Student: A tryptophan sits on a strand of our target, a DUF7540 domain-containing protein, and the binder is a nanobody.

The target sequence is: MAKTIYRREKLEQELGHVGAQNFMSRQVERAVNSPRCSKVCRVWHRDGDKRVLDEVIISGQANYQL

The starting nanobody is: EVQLVESGGGVVQPGGSLRLSCAASGFISDNIDDYWYRQAAGIERELIASILSSGVTDYADSVKGRFTISRDNSENTMYLQMNSLRAEDTGLYYCVKDIFIPLSPTRSVTTMHWGQGTLVTVSS

The two are predicted to dock like this:
């Protein structure tokens, strides 16, 4: 099963904090809209009442229909 | 693990109604965001309705006022009531569950799972 992993630590080096957050959020949206994706795992940490996205793991699904 | 089964699809005339169900089995928690998506041939998946763990609902403009998402937590079942159906509503409808899993007081994981879908055909 193919996996794609995006990590905030690495992305922040090129995109900054907000840029990394926006990039990962776009990848989740793309995965949800993709016929090849079957599962998304998101890792968060808590900052007060907010959750901050640290990692996105996207898994493909070969047998998706239509 | 989590398994989702959609049902209630079928063939219906324009202006008609259908009620879709999404039954879940496997690991279930109280902290689940539920979604309905649809996909017509040659088009990307479209998010059409959501109901968050808090109970807050939201809808795509294309279905607002016609579709209603609901959830029966005691039955682990989510529903989509579809009224005033149009030809452009034809497609594969599938449910998504986004399940919250705490790892520690400060870290958590959400896992988002898809069902295989139920076909809705609106034709005259």
């Amino acid at each position: 099963m193919a996996k794609t992993i995006y990590r905030r630590e690495k992305l922040e080096q090129e995109l900054g904090h907000v840029g990394a957050q926006n990039f990962m959020s776009r990848q989740v949206e793309r995965a949800v809209n993709s016929p090849r994706c079957s599962k998304v795992c998101r890792v968060w940490h808590r900052d007060g009442d907010k959750r901050v996205l640290d990692e996105v793991i996207i898994s493909g699904q070969a047998n998706y229909q239509l | 693990e989590v398994q989702l089964v959609e049902s209630g699809g079928g063939v219906v005339q324009p202006g008609g109604s259908l009620r879709l169900s999404c039954a879940a089995s496997g690991f279930i928690s109280d902290n689940i965001d539920d979604y309905w998506y649809r996909q017509a041939a040659g088009i990307e998946r479209e998010l059409i309705a959501s109901i968050l763990s808090s109970g807050v609902t939201d809808y795509a403009d294309s279905v607002k006022g016609r579709f209603t998402i609901s959830r029966d937590n005691s039955e682990n079942t989510m529903y989509l009531q579809m009224n005033s159906l149009r030809a452009e509503d034809t497609g594969l409808y599938y449910c998504v569950k986004d399940i919250f899993i705490p790892l520690s007081p400060t870290r958590s994981v959400t896992t988002m799972h898809w069902g295989q879908g139920t076909l809705v055909t609106v034709s005259s």

How do they meet?

Tutor: Every verdict on binding comes from a prediction, and the structures too are computed rather than measured. Numbering runs sequentially along each chain, following no antibody scheme. The binder's CDR3 loop lies beside that strand, with Thr106, Ser108, Thr110 and Met112 making backbone hydrogen bonds to target Arg46, Trp44, Arg42 and Val40, respectively. From the binder's framework, Tyr37 and Trp114 rest against target Val32.

Student: The first design swaps binder aspartate 98 and histidine 113 to tryptophan. Asp98 forms a salt bridge with target Arg42, and His113 lies against target Lys39. What happens?

Tutor: It ranks lower than the start, with no reliable placement on the target. Losing the charge pair or fitting in such large rings could be responsible, but the swaps cannot be separated.

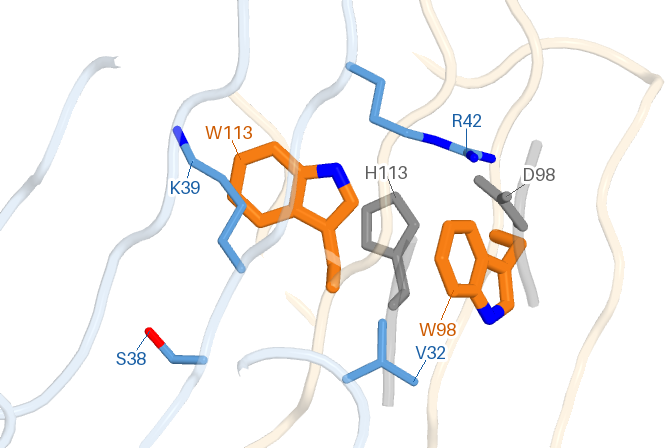
Binder aspartate 98 and histidine 113 to tryptophan, with old side chains gray, new ones orange, and target Val32, Ser38, Lys39 and Arg42 blue. The close-ups each come from a single predicted structure, whose polar contacts are dashed; the text goes by what most predictions agree on, which may be fewer bonds.

Student: What about binder arginine 107 to tyrosine with serine 108 to proline? Arg107 grazes target Val43, Trp44 and His45, while Ser108 bonds to the Trp44 backbone.

Tutor: That pair ranks far lower than the start, and its pose is uncertain. Proline has no backbone amide hydrogen to donate, so it may break the strand pairing, though the tyrosine could contribute.

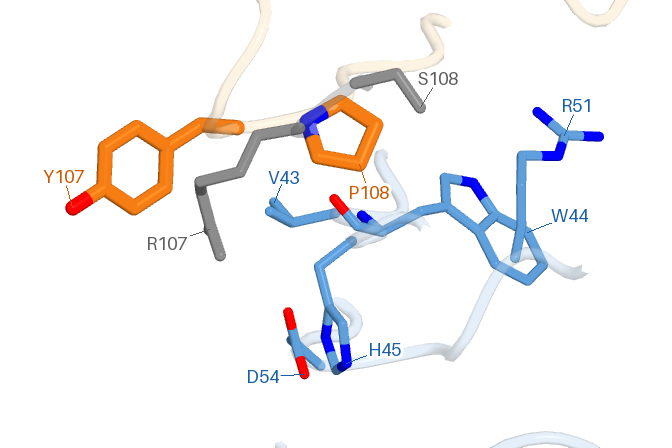
Binder arginine 107 to tyrosine and serine 108 to proline, overlaid on the earlier pose, with target Val43, Trp44, His45, Arg51 and Asp54.

Student: Suppose binder aspartate 98 and methionine 112 both go to glutamine. Asp98 pairs with target Arg42, and the Met112 side chain touches target Val32.

Tutor: The ranking hardly moves. Gln98 hydrogen-bonds to Arg42, and Gln112 keeps the backbone bond to target Val40 but leaves Val32. Binder Phe100 and Ser108 gain contact with target Trp44, so gains may offset losses. The start remains the running best.

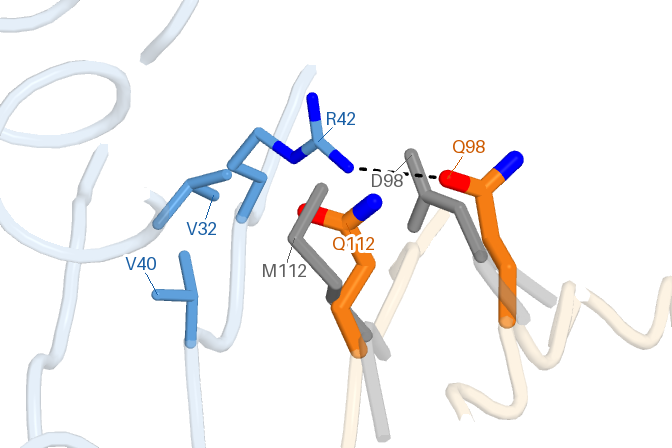
Binder aspartate 98 and methionine 112 to glutamine, with target Val32, Val40 and Arg42.

Student: And binder phenylalanine 100 to aspartate with methionine 112 to tyrosine? Phe100 only brushes target Arg51, while Met112 meets target Val32 and Val40.

Tutor: This ranks lower than the running best and yields no trustworthy contacts. A rigid ring may fit poorly where flexible methionine lies, or the new charge at 100 may be unwelcome.

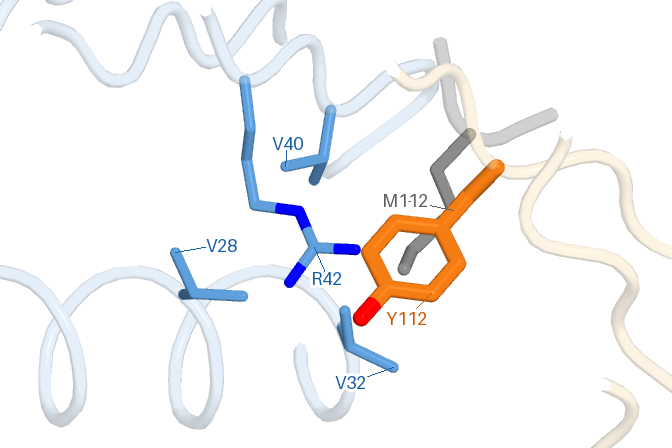
Binder methionine 112 to tyrosine, with target Val28, Val32, Val40 and Arg42.

Student: Binder Ser108 pairs with the backbone of target Trp44. How does serine 108 to lysine fare alone?

Tutor: It ranks lower, without a dependable pose. Lysine can still make backbone bonds, so the likelier trouble is its positive charge near target Arg46 and Arg51.

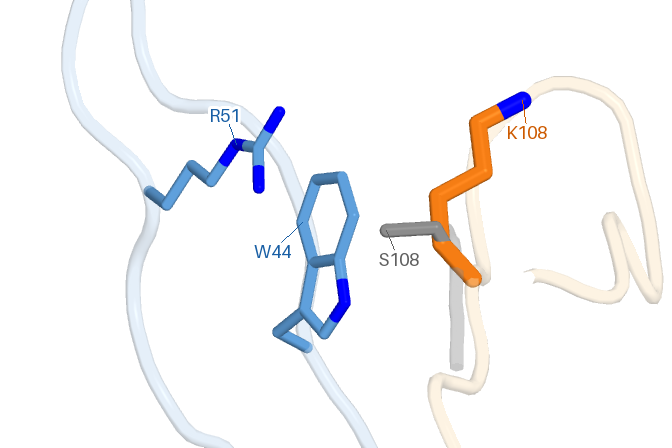
Binder serine 108 to lysine, with target Trp44 and Arg51.

Student: Next is binder proline 105 to lysine. The proline makes only glancing contact with target Arg46.

Tutor: The design ranks level with the running best. Lys105 is just as loosely engaged, although binder Trp114 picks up target Ala31. This position probably contributes little.

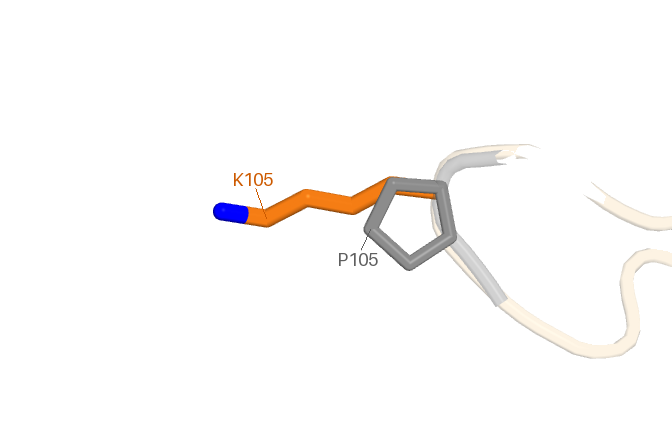
Binder proline 105 to lysine, with no target residue near enough to draw.

Student: What of binder threonine 106 to asparagine, where the backbone bonds to target Arg46?

Tutor: Again the rank is about unchanged. Asn106 keeps that bond, which suggests the main chain does the work here.

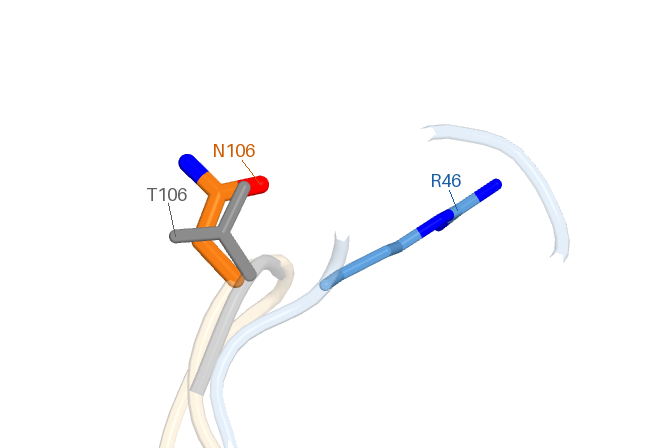
Binder threonine 106 to asparagine, with target Arg46.

Student: Now take binder arginine 107 to asparagine with methionine 112 to tryptophan. Arg107 skims target Val43 through His45, and Met112 sits against target Val32 while bonding to Val40.

Tutor: Compared with the running best, it ranks far lower. No clear pose emerges. Tryptophan may be too bulky beside those valines, echoing the design with Tyr112, but losing Arg107 could also matter.

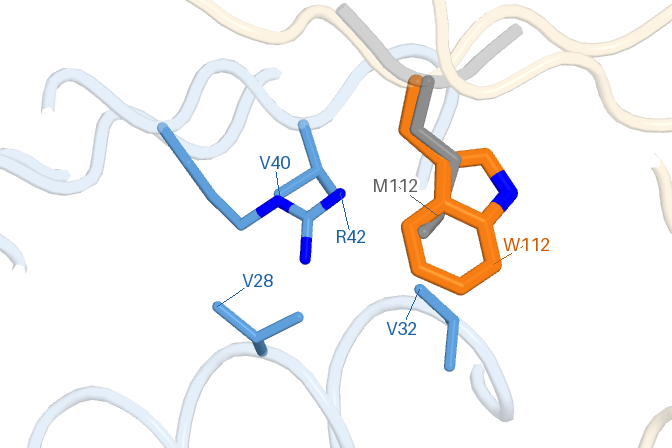
Binder methionine 112 to tryptophan, with target Val28, Val32, Val40 and Arg42.

Student: How about binder aspartate 98 to glutamine with arginine 107 to phenylalanine? The old residues supply the salt bridge to target Arg42 and that light touch around target His45.

Tutor: The combination ranks lower, and its placement is unresolved. Gln98 is tolerated in an earlier design, so suspicion falls on replacing Arg107, though the differing partner swaps leave that unproven.

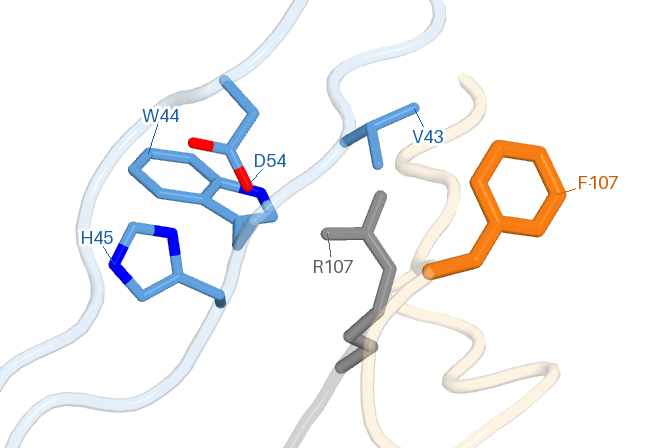
Binder arginine 107 to phenylalanine, overlaid on the earlier pose, with target Val43, Trp44, His45 and Asp54.

Student: Binder Val109 leans on target Val43. What does valine 109 to serine do?

Tutor: It ranks higher than the start and becomes the running best. Ser109 still touches Val43. Farther away, binder Gln39 and Arg45 settle against target Pro35, and Arg45 hydrogen-bonds to the backbone of target Ser34, while binder Thr106 loses its bond to target Arg46. The smaller side chain may let the nanobody shift its framework toward that target loop.

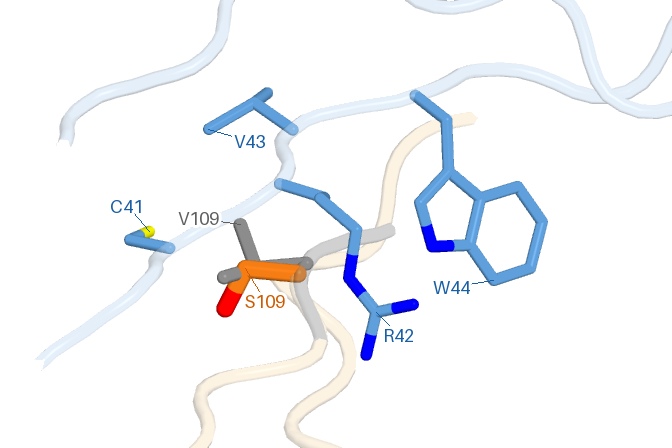
Binder valine 109 to serine, with target Cys41, Arg42, Val43 and Trp44.

Student: With Ser109 carried forward, the binder swaps are phenylalanine 100 to leucine and threonine 110 to lysine. Phe100 now contacts target Trp44, and Thr110 hydrogen-bonds to target Arg42.

Tutor: Together they rank higher, and both join the running best. Leu100 stays on Trp44, while Lys110 bonds to Arg42 through its backbone and also lies against Trp44. Binder Thr106 regains target Arg46, and binder Arg107 rests on target His45. Lysine's long hydrocarbon stem and leucine may cover the tryptophan ring well, but neither earns the credit alone.

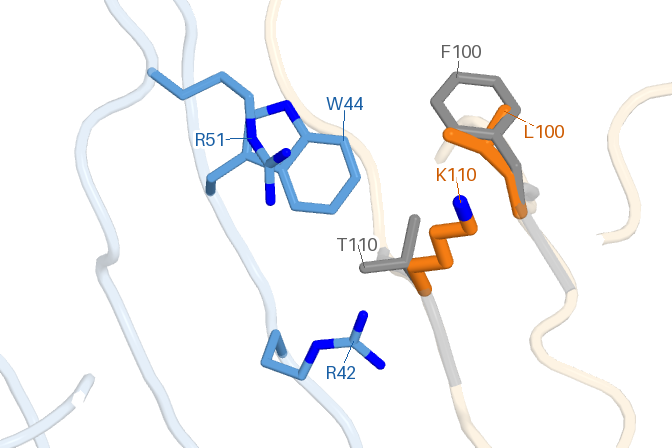
Binder phenylalanine 100 to leucine and threonine 110 to lysine, with target Arg42, Trp44 and Arg51.

Student: From there, what about binder threonine 106 to serine with serine 108 to leucine? They pair with target Arg46 and Trp44, respectively, and Ser108 also nestles against that tryptophan.

Tutor: It is roughly a tie, so neither is kept. Those contacts survive, but binder Leu100 comes off Trp44. The new leucine may simply trade one patch of packing for another.

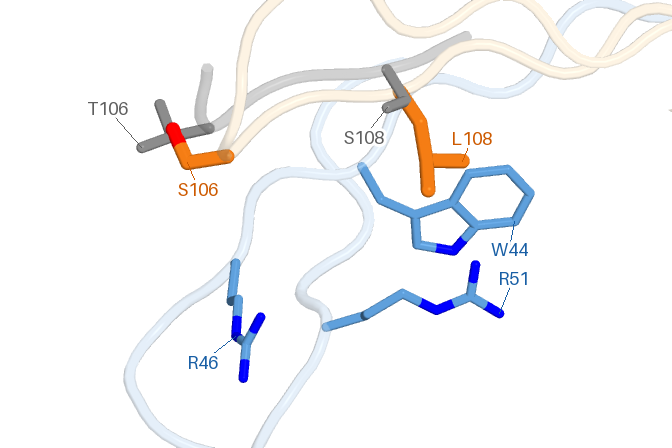
Binder threonine 106 to serine and serine 108 to leucine, with target Trp44, Arg46 and Arg51.

Student: And binder serine 108 to proline by itself, at that same contact with target Trp44?

Tutor: This one ranks far lower than the running best, with no credible pose. Proline alone is enough for the drop, probably because its ring removes the amide hydrogen and constrains the backbone within the paired strand.

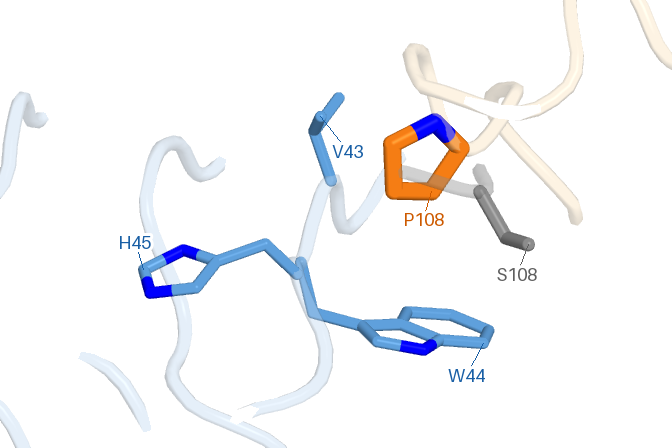
Binder serine 108 to proline, overlaid on the earlier pose, with target Val43, Trp44 and His45.

Student: In the binder's CDR2, Ser53 has no lasting contact with the target. Does serine 53 to arginine matter?

Tutor: The rank stays about where it is. Arg53 finds no stable partner either, and a new salt bridge from binder Glu1 to target Lys39 brings no evident benefit.

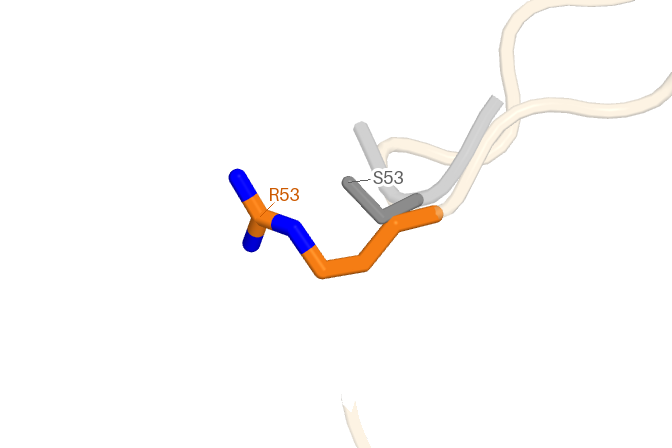
Binder serine 53 to arginine, with no target residue close enough to show.

Student: Consider binder threonine 106 to tryptophan with threonine 111 to glutamate. Thr106 bonds to target Arg46, and Thr111 touches target Lys39 and Cys41.

Tutor: That design ranks lower. Trp106 retains the backbone bond, while Glu111 keeps Cys41 but loses Lys39 despite their opposite charges. Binder Tyr37 also leaves target Val32. A carboxylate may be costly to bury beside the cysteine, although the bulk at 106 cannot be excluded.

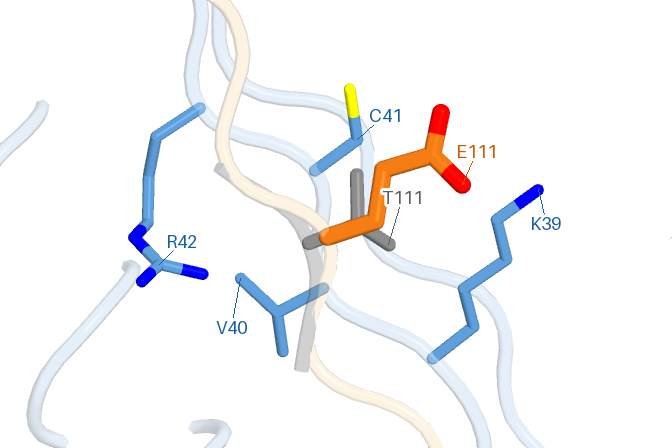
Binder threonine 111 to glutamate, with target Lys39, Val40, Cys41 and Arg42.

Student: What about binder valine 56 to arginine, another CDR2 position without a consistent target contact?

Tutor: It ranks alongside the running best and is not kept. Arg56 stays unengaged, and binder Tyr37 slips off target Val32 at no clear cost. CDR2 seems to lie outside the interface.

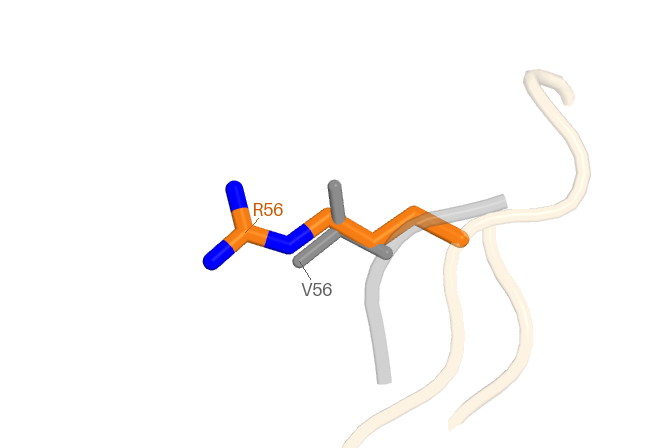
Binder valine 56 to arginine, with no target residue within drawing range.

Student: Then comes binder leucine 100 to tyrosine with methionine 112 to glutamate. Leu100 touches target Trp44, and Met112 meets target Val32 and Val40.

Tutor: The result ranks far lower. Tyr100 still contacts Trp44, and Glu112 keeps the Val40 backbone bond but loses Val32. Binder Tyr37 also loses Val32, and binder Arg45 lets go of target Pro35 and Cys37. Since neutral glutamine is tolerated at 112 in an earlier pair, charge beside the valines is a plausible cause, though Tyr100 may share the blame.

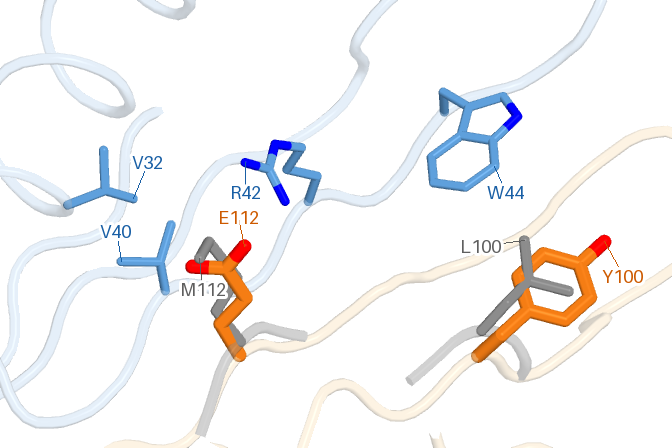
Binder leucine 100 to tyrosine and methionine 112 to glutamate, with target Val32, Val40, Arg42 and Trp44.

Student: How does binder serine 108 to aspartate compare, given the serine's backbone bond and packing with target Trp44?

Tutor: There is no real change in rank, so the serine stays. Asp108 preserves both contacts and adds a salt bridge to target Arg46, while binder Met112 loses target Val32. That loss, or the cost of stripping water from the charges, may cancel the gain.

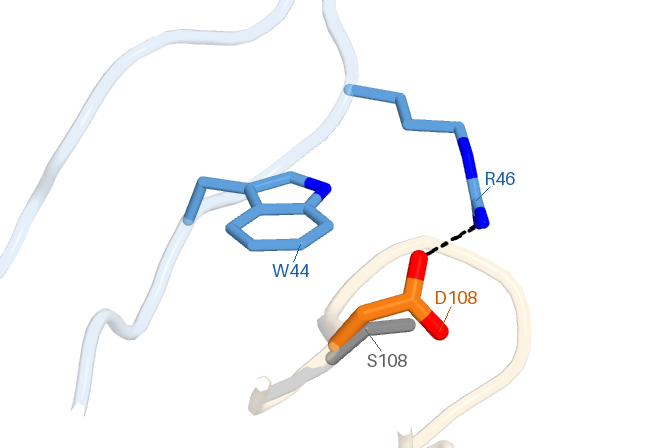
Binder serine 108 to aspartate, with target Trp44 and Arg46.

Student: And binder arginine 107 to glutamine with lysine 110 to valine? Arg107 now rests on target His45 and forms a salt bridge with target Asp54, while Lys110 engages target Arg42 and Trp44.

Tutor: Against the running best, this ranks far lower. Gln107 touches target Val43 and has only a hydrogen bond to Asp54. Val110 keeps the backbone bonds and lies against Arg42 and Trp44, but binder Leu100 loses Trp44. Both the missing charge pair and the thinner cover on the ring could contribute.

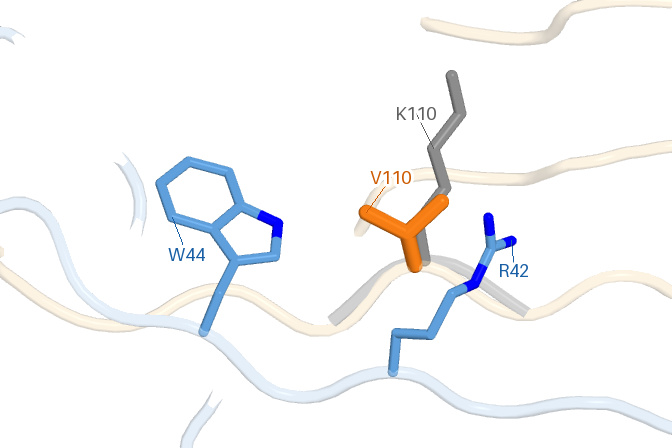
Binder lysine 110 to valine, with target Arg42 and Trp44.

Student: Which design is best overall?

Tutor: The one combining valine 109 to serine, phenylalanine 100 to leucine and threonine 110 to lysine. It ranks far higher than the start, with moderate confidence in its predicted interface.

Its sequence is: EVQLVESGGGVVQPGGSLRLSCAASGFISDNIDDYWYRQAAGIERELIASILSSGVTDYADSVKGRFTISRDNSENTMYLQMNSLRAEDTGLYYCVKDILIPLSPTRSSKTMHWGQGTLVTVSS

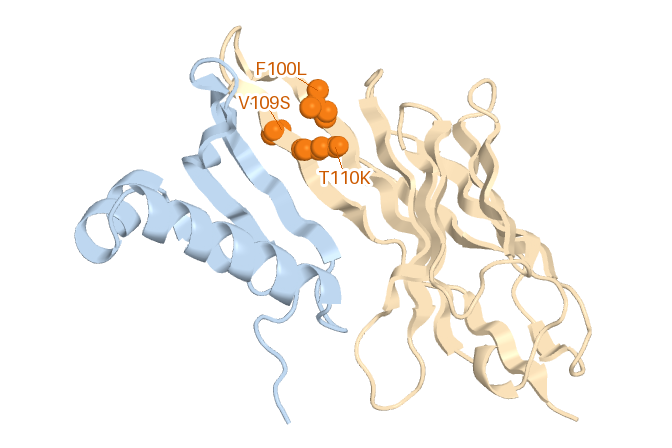
The whole final complex, with the target pale blue, the binder pale orange and side chains that differ from the start as orange spheres.

Student: So what does this target want from a binder?

Tutor: The predictions favor a CDR3 whose backbone at 106, 108, 110 and 112 pairs with the target strand, with a small serine at 109. Around target Trp44, they favor binder Leu100 and Lys110 together. Binder Arg107 complements target Asp54, and every design replacing it ranks lower, though always alongside another swap. Binder Asp98 pairs with target Arg42, where a neutral hydrogen-bonding side chain may also serve.

At target Val32, the favored arrangement is a flexible, uncharged binder residue at 112, supported by the framework rings of Tyr37 and Trp114, while binder Gln39 and Arg45 meet the loop at target Pro35. In the binder, the predictions argue most directly against proline or lysine at 108. Less certainly, because the evidence comes from paired swaps, they disfavor tryptophans at 98 and 113, glutamate at 111, and large rings or negative charge at 112.